The binder, an antibody Fv, covers a partly helical surface and an adjoining loop on a Ner winged helix-turn-helix DNA-binding domain-containing protein from Pseudomonadota. This surface mixes aromatic side chains with positively charged ones.

Target sequence: MTMKQDWHRADIIAAIKKSGSSLAALSRENGLSSSTLANALYRHWPKGEQIIAAKIKTPAKEIWPSRYGE

Starting Fv: VH: EVQLVQSGAEVKKPGESLKISCKGSGYNFANVFIGWVRQMPGKGLEWMGDIMPADSFITYSEKFKVQVTISADKSISTAYLQWSSLKASDTAMYYCARGSTGPSGYIEWYLEYWGQGTLVTVSS VL: DIVMTQTPLSLSVTPGQPASISCRSSQSLLDKYYPDELHWYLQKPGQSPQLLIYKASNRASGVPDRFSGSGSGTDFTLKISRVEAEDVGVYYCSQSYEIPLTFGQGTKVEIK

The predicted pose of the binder on its target:
């Protein structure tokens, strides 16, 4: 759907960095291996999406509208 | 007509190496996660991990992280599961499986397509 | 890891009768924006697993409507309204809410 667009992964990564962290650091902060949180950038994974959403203070459905419109 | 075709059954001895394969067809192999599921004799299913072939991004179940290597060669649409030194406890059926593309075209975790399985028997 | 517990582990059913399988997760699979990340697979004798139900209640392509899934949070149910001979096999629930993905121990369904 062209009315709602998912954020580009570069914008997501930049937002995490602007909040003072990195994708790998955020992953470890949540008890995951350094690379695990990156799964949320590749595919629909609610827990990972919630972790990122909370960090950048943006609801997951705004970051990934395509994943929430079932 | 998505198909996942696995390499044939293996009979090995402890300490030997092994690499089994899963060839995907009927879809864009490079851009969809493909993973491995173990089923020990008479037991249930265990997710081992998966790979995104385009950039070799791998996620392992912690249980299997140091026991196996997952890899892929996108030029021949093939994923691999590999042991450097087999143990008798590695005797199992191994399935490759591919996640679904959901209604919006994004990748999902639930495993819609499965290979036929590769039986690995490790005995002295 | 999220532990998935199925009951019963074995079920013997007269053809044409209903069957029900329960799956309980050790923590909630509920998300306020999504359907629950709970899936059901069937492994028929001598075959690979096949996807039956995804996200608690959605039938996979080609799955007959006698199969239905329900539940939320920690408690999920698979129902077969009228069991047929082709429905024999082992049924597994699975969660994809958390990594690693985990499966229930399986429920063997037989015809008596």
């Amino acid at each position: 759907m062209t009315m709602k667009q998912d954020w580009h992964r570069a914008d997501i990564i930049a937002a995490i960095k602007k909040s003072g962290s990195s994708l790998a650091a955020l992953s470890r902060e949540n008890g995951l291996s350094s690379s695990t949180l990156a799964n949320a950038l590749y595919r629909h994974w609610p827990k990972g999406e919630q972790i990122i959403a909370a960090k950048i203070k943006t609801p997951a459905k705004e970051i990934w509208p395509s994943r929430y419109g079932e | 007509e998505v198909q996942l075709v696995q390499s044939g059954a293996e009979v090995k001895k402890p300490g030997e190496s092994l690499k089994i394969s899963c060839k995907g067809s009927g879809y864009n192999f490079a851009n969809v996660f493909i993973g491995w599921v173990r089923q020990m004799p008479g037991k249930g299913l265990e997710w081992m991990g998966d790979i995104m072939p385009a950039d070799s991004f791998i996620t392992y179940s912690e249980k299997f992280k140091v026991q196996v290597t997952i890899s892929a060669d996108k030029s021949i649409s093939t994923a691999y599961l590999q042991w450097s030194s087999l143990k008798a406890s590695d005797t199992a059926m191994y399935y490759c499986a591919r996640g679904s593309t959901g209604p919006s075209g994004y990748i999902e975790w639930y495993l819609e397509y499965w290979g036929q399985g590769t039986l690995v028997t490790v005995s002295s | 890891d999220i532990v998935m517990t199925q009951t019963p582990l074995s079920l013997s059913v007269t053809p044409g009768q209903p069957a029900s399988i329960s799956c309980r997760s050790s923590q909630s699979l509920l998300d306020k924006y999504y359907p629950d990340e709970l899936h059901w697979y069937l492994q028929k004798p001598g075959q690979s697993p096949q996807l039956l139900i995804y996200k608690a209640s959605n039938r996979a392509s080609g799955v007959p409507d006698r199969f239905s899934g329900s539940g939320s949070g920690t408690d999920f149910t698979l129902k077969i309204s009228r069991v047929e001979a082709e429905d024999v096999g082992v049924y597994y629930c699975s969660q994809s809410y958390e990594i690693p993905l985990t499966f229930g121990q399986g429920t063997k369904v037989e015809i008596k």

HC and LC mark the binder's heavy and light chains, and numbering runs sequentially along each chain. All structures and binding outcomes here are computed predictions, not measurements. Each design is made from, and compared with, the template, meaning the best design so far.

What happens when HC Y106F removes a hydroxyl from CDR-H3?

Result: The mutation is predicted to be tolerated, with no clear gain, so the template stays. Like tyrosine, phenylalanine lies against target His44 and Arg67, though it loses contact with target Ser66. The hydroxyl seems to add little.

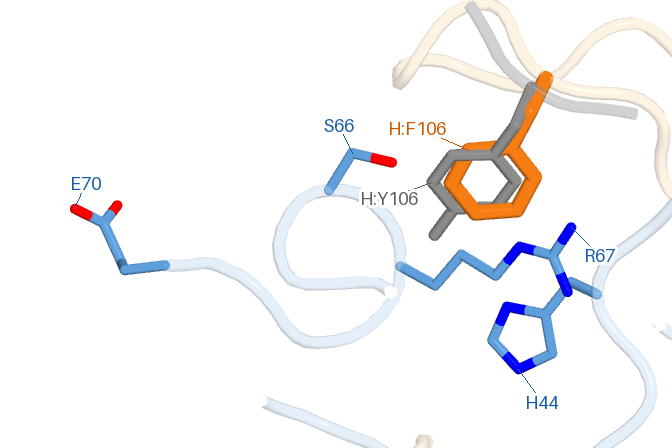
HC Y106F, with the old side chain in gray, the new one in orange, and target His44, Ser66, Arg67 and Glu70 in blue. The close-ups each come from a single predicted structure, whose polar contacts are dashed; the text counts only contacts that most of the models share.

How does the design fare when LC Y33G strips a ring from CDR-L1?

Result: Predicted affinity is about the same, and the template is kept. Contacts with target Lys61 and Tyr68 vanish, and neighboring LC Tyr34 lets go of target His44. These interactions appear dispensable in this setting.

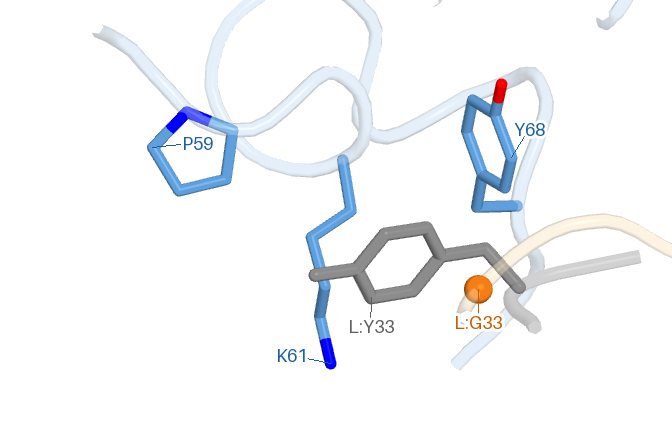
LC Y33G, shown with target Pro59, Lys61 and Tyr68.

What does HC W109Y, an exchange of aromatics in CDR-H3, do?

Result: This design is inferior by the score and is set aside. Tryptophan rests against target Asn39, Arg43 and Trp45 and hydrogen-bonds to the backbone of target His44. Tyrosine gives up the Asn39 and His44 contacts while adding a hydrogen bond to Arg43. LC Tyr34 also loses contacts with target His44 and Pro46. The new bond apparently fails to compensate.

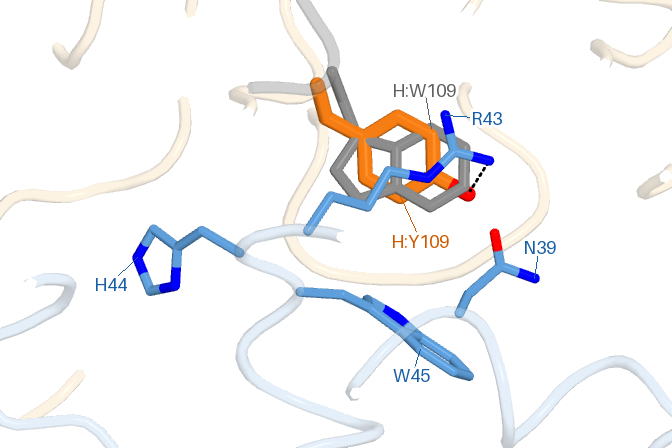
HC W109Y amid target Asn39, Arg43, His44 and Trp45.

What follows when HC F57N puts an amide in CDR-H2?

Result: Predicted affinity falls sharply, so phenylalanine stays. Its ring spreads across target Ser35, Ala38, Asn39 and Tyr42, a patch that a small polar group probably cannot cover. The variant cannot be placed reliably on the target, leaving its contacts unknown.

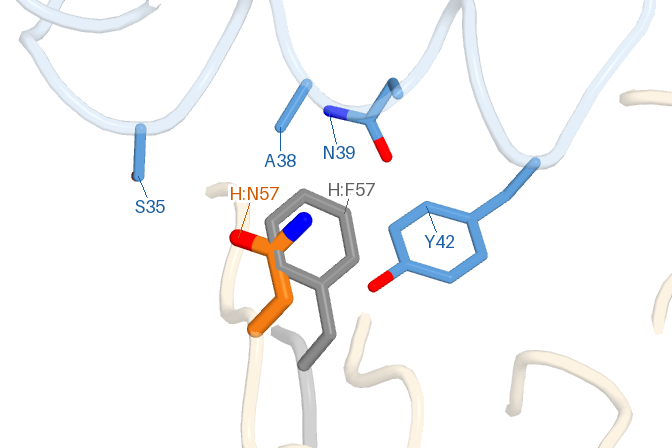
HC F57N beside target Ser35, Ala38, Asn39 and Tyr42.

How does an aliphatic side chain, introduced by HC W109L, compare with tryptophan?

Result: The design is more likely to bind, by the model, and becomes the template. Leucine still sits against target Arg43 and Trp45, without the Asn39 contact or the His44 backbone bond. Elsewhere, HC Phe57 leaves target Ser35, and hydrogen bonds from LC Asp31 to target Gln50 and LC Tyr34 to target His44 disappear. These losses do not explain the gain; perhaps leucine fits the space more comfortably than either aromatic.

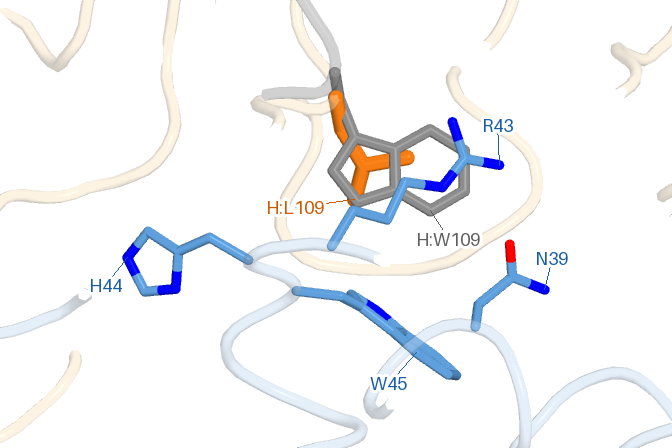
HC W109L with target Asn39, Arg43, His44 and Trp45.

With HC Leu109 in place, what is the effect of LC E37G in CDR-L1?

Result: It is predicted to be severely damaging and is dropped. Glutamate leans on target Pro46, whereas glycine makes no lasting contact, although HC Thr59 now presses against target Asn39. So small a change in contacts hardly accounts for the penalty. Glycine may loosen the loop or leave a cavity.

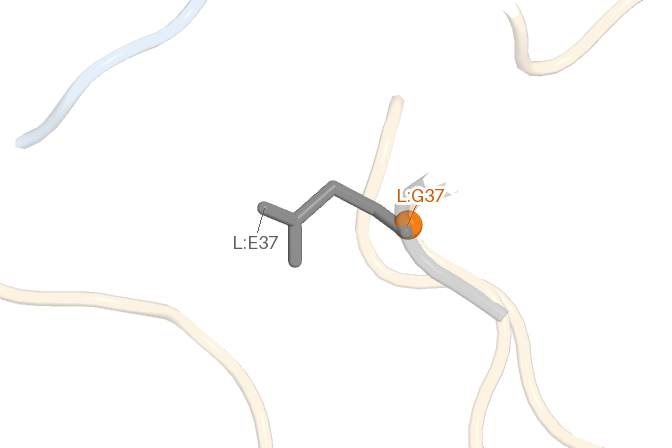
LC E37G, with the old binder laid onto the new pose and no target residue near enough to draw.

What comes of enlarging a CDR-H1 ring with HC F33W?

Result: By the model, this design is far less likely to bind, and the template stands. Phenylalanine meets both Tyr42 and Arg43 of the target. Tryptophan keeps only Arg43, and LC Tyr97 comes away from target Pro46, suggesting that the extra bulk disturbs how the Fv sits.

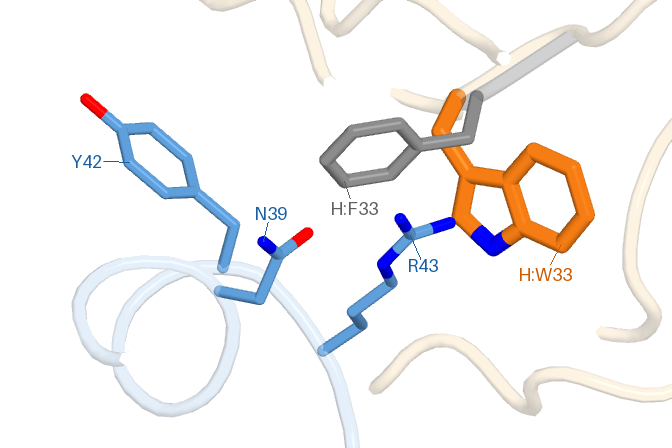
HC F33W near target Asn39, Tyr42 and Arg43.

How does HC F57N behave now that the template carries HC Leu109?

Result: It is again far inferior by the score and is discarded. In this template the ring covers target Ala38, Asn39 and Tyr42, while the asparagine variant yields no trustworthy binding arrangement. The same outcome in both backgrounds suggests that this ring is an anchor.

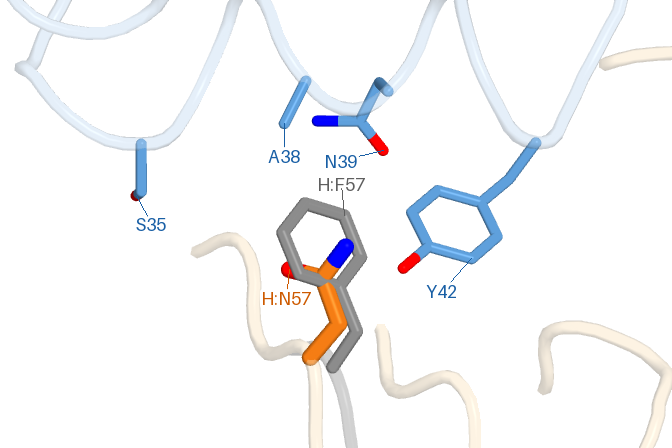
HC F57N with target Ser35, Ala38, Asn39 and Tyr42.

What happens when HC G99N adds a side chain at the base of CDR-H3?

Result: Predicted affinity rises, and the mutation joins the template. Glycine has no persistent target contact, while asparagine just grazes target Arg43. A hydrogen bond also forms between HC Ser104 and the backbone of target Ser66, so the benefit may come indirectly, from a steadier loop.

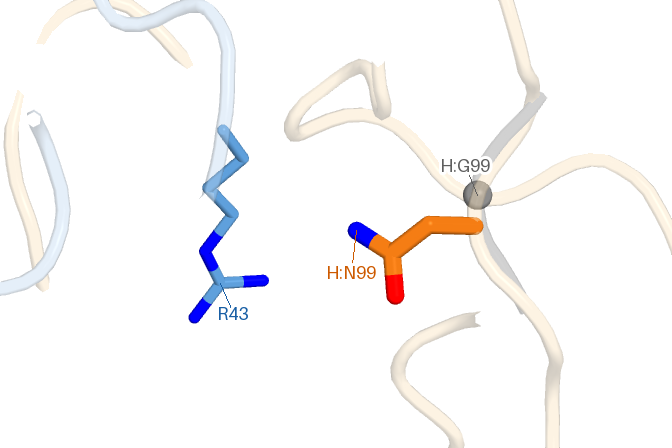
HC G99N next to target Arg43.

What does an extra methyl group in CDR-L3, from LC S96T, do?

Result: The design is level with the template by the score and is not carried forward. Serine and threonine both merely brush target Trp45, so the methyl seems to find nothing useful to cover.

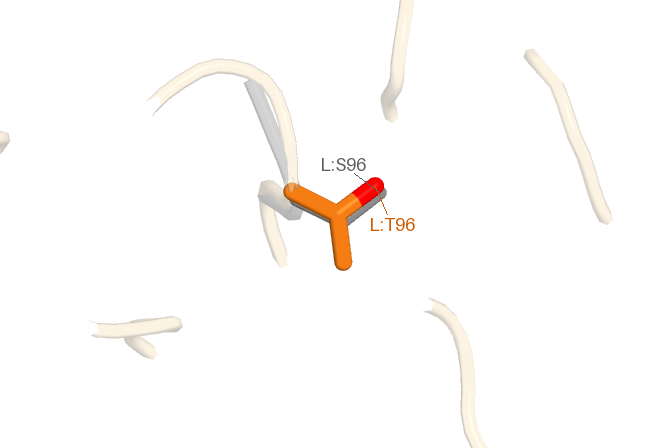
LC S96T, with no target residue close enough to draw.

How does HC L109N, a polar replacement of similar size, fare?

Result: The mutation is predicted to be damaging, so leucine remains. Asparagine trades close packing against target Arg43 and Trp45 for hydrogen bonds to Arg43 and the His44 backbone, and HC Thr59 gains contact with target Asn39. A buried amide must shed its water, and these bonds probably do not repay both that cost and the lost nonpolar contact.

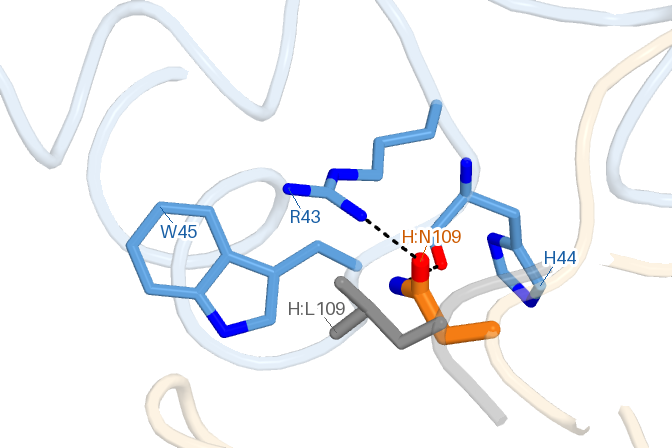
HC L109N among target Arg43, His44 and Trp45.

What is the effect of removing a CDR-H2 carboxylate through HC D50G?

Result: Predicted affinity falls, and the template is unchanged. Aspartate forms a salt bridge with target Arg43 that glycine cannot replace. HC Phe33 also loses target Tyr42, though HC Thr59 settles against target Asn39. An arginine so enclosed by nonpolar groups likely needs a countercharge.

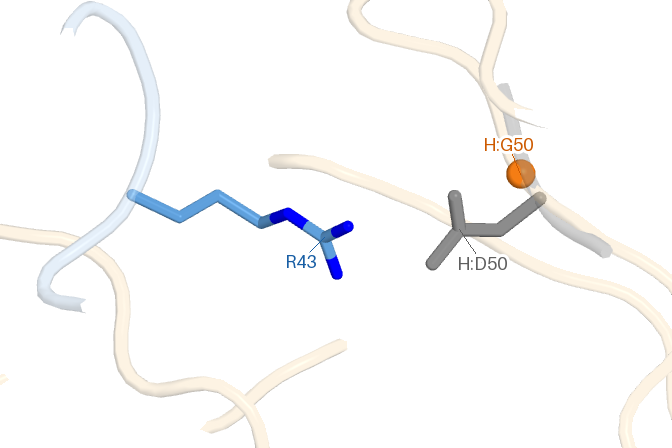
HC D50G alongside target Arg43.

What follows when LC D31L swaps charge for hydrocarbon in CDR-L1?

Result: This is predicted to be advantageous, and the design becomes the template. Aspartate scarcely reaches target Pro46, but leucine nestles against both Pro46 and Lys47, and LC Lys32 gains a backbone hydrogen bond to target Gln50. The proline ring and lysine's methylene chain plausibly suit a nonpolar partner, outweighing the contacts that HC Met52 and Asp55 lose with target Tyr42.

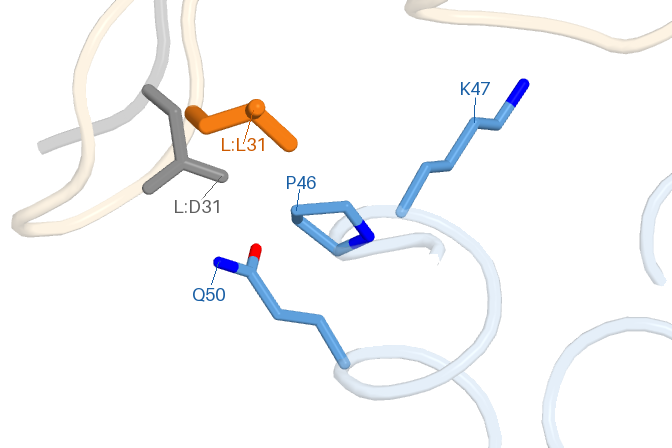
LC D31L with target Pro46, Lys47 and Gln50.

How does the design respond when LC L30A shortens the adjacent residue?

Result: Predicted affinity holds roughly steady, and the template is retained. Neither leucine nor alanine engages the target consistently, which fits the neutral outcome.

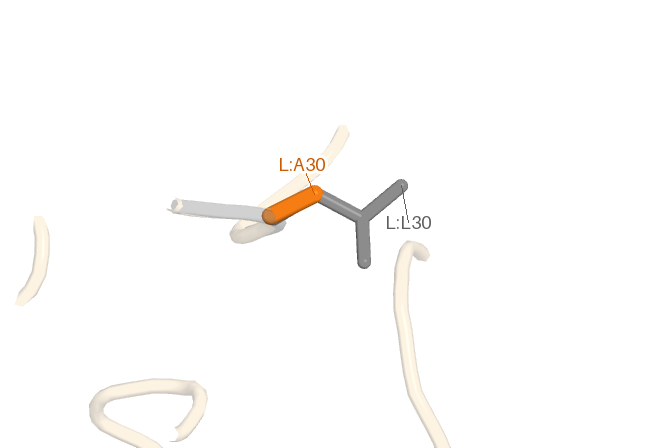
LC L30A, with no target residue within drawing distance.

What does LC E98F, replacing an acid with a ring in CDR-L3, do?

Result: Binding becomes much less likely, by the model, so glutamate stays. It lies along target Lys47 and forms a salt bridge with it. Phenylalanine cannot pair with the charge that way, a plausible cause, though the variant's modelled position is too uncertain to show its contacts.

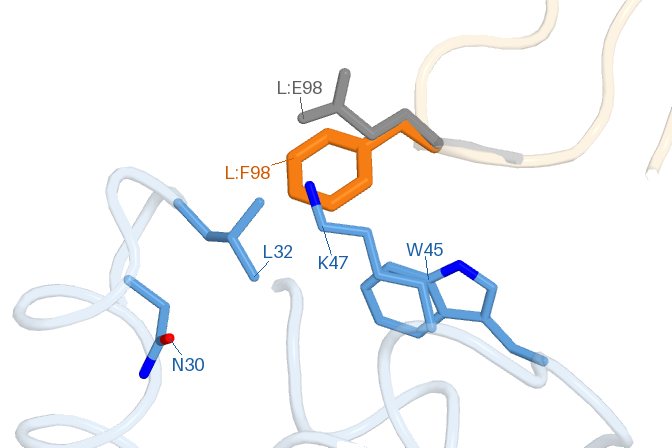
LC E98F laid onto the earlier design's pose, with target Asn30, Leu32, Trp45 and Lys47.

What happens when HC L109P places proline in CDR-H3?

Result: Predicted affinity falls steeply, and the mutation is not kept. Proline touches target His44 instead of Arg43 and Trp45. HC Met52, Asp55 and Thr59 gain contacts around target Tyr42 and Asn39, while LC Leu31 and Lys32 lose theirs with target Lys47 and Gln50. Proline's constrained backbone may reshape the loop and shift the whole Fv.

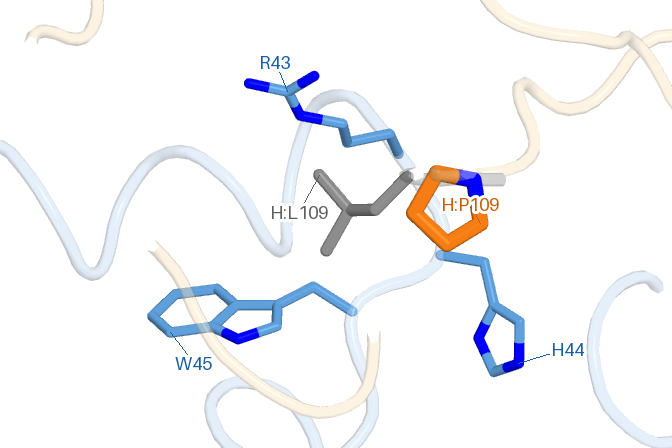
HC L109P beside target Arg43, His44 and Trp45.

The best design overall combines HC G99N/W109L with LC D31L. It is far superior to the start by the score, and its interface is predicted with confidence.

Final Fv: VH: EVQLVQSGAEVKKPGESLKISCKGSGYNFANVFIGWVRQMPGKGLEWMGDIMPADSFITYSEKFKVQVTISADKSISTAYLQWSSLKASDTAMYYCARNSTGPSGYIELYLEYWGQGTLVTVSS VL: DIVMTQTPLSLSVTPGQPASISCRSSQSLLLKYYPDELHWYLQKPGQSPQLLIYKASNRASGVPDRFSGSGSGTDFTLKISRVEAEDVGVYYCSQSYEIPLTFGQGTKVEIK

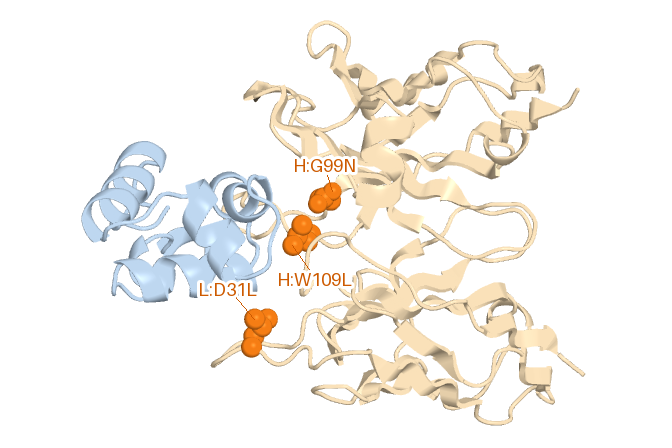
The whole final complex, with the target pale blue, the binder pale orange and side chains that differ from the start as orange spheres.

The predictions favor a binder that surrounds the target's Tyr42 to Lys47 stretch with well-sized nonpolar groups: phenylalanine at HC 33 and 57 around target Tyr42, leucine at HC 109 against target Arg43 and Trp45, and leucine at LC 31 against target Pro46 and Lys47. They favor acids where these form salt bridges, HC Asp50 with target Arg43 and LC Glu98 with target Lys47. They also prefer LC Glu37 and HC Asn99 to glycine, possibly for loop support.

LC positions 30, 33 and 96 and HC position 106 tolerate the substitutions tried. The changes to avoid, by the model, are removing those acids, enlarging HC Phe33 to tryptophan, shrinking HC Phe57 to a polar amide, and replacing HC Leu109 with an aromatic, asparagine or proline.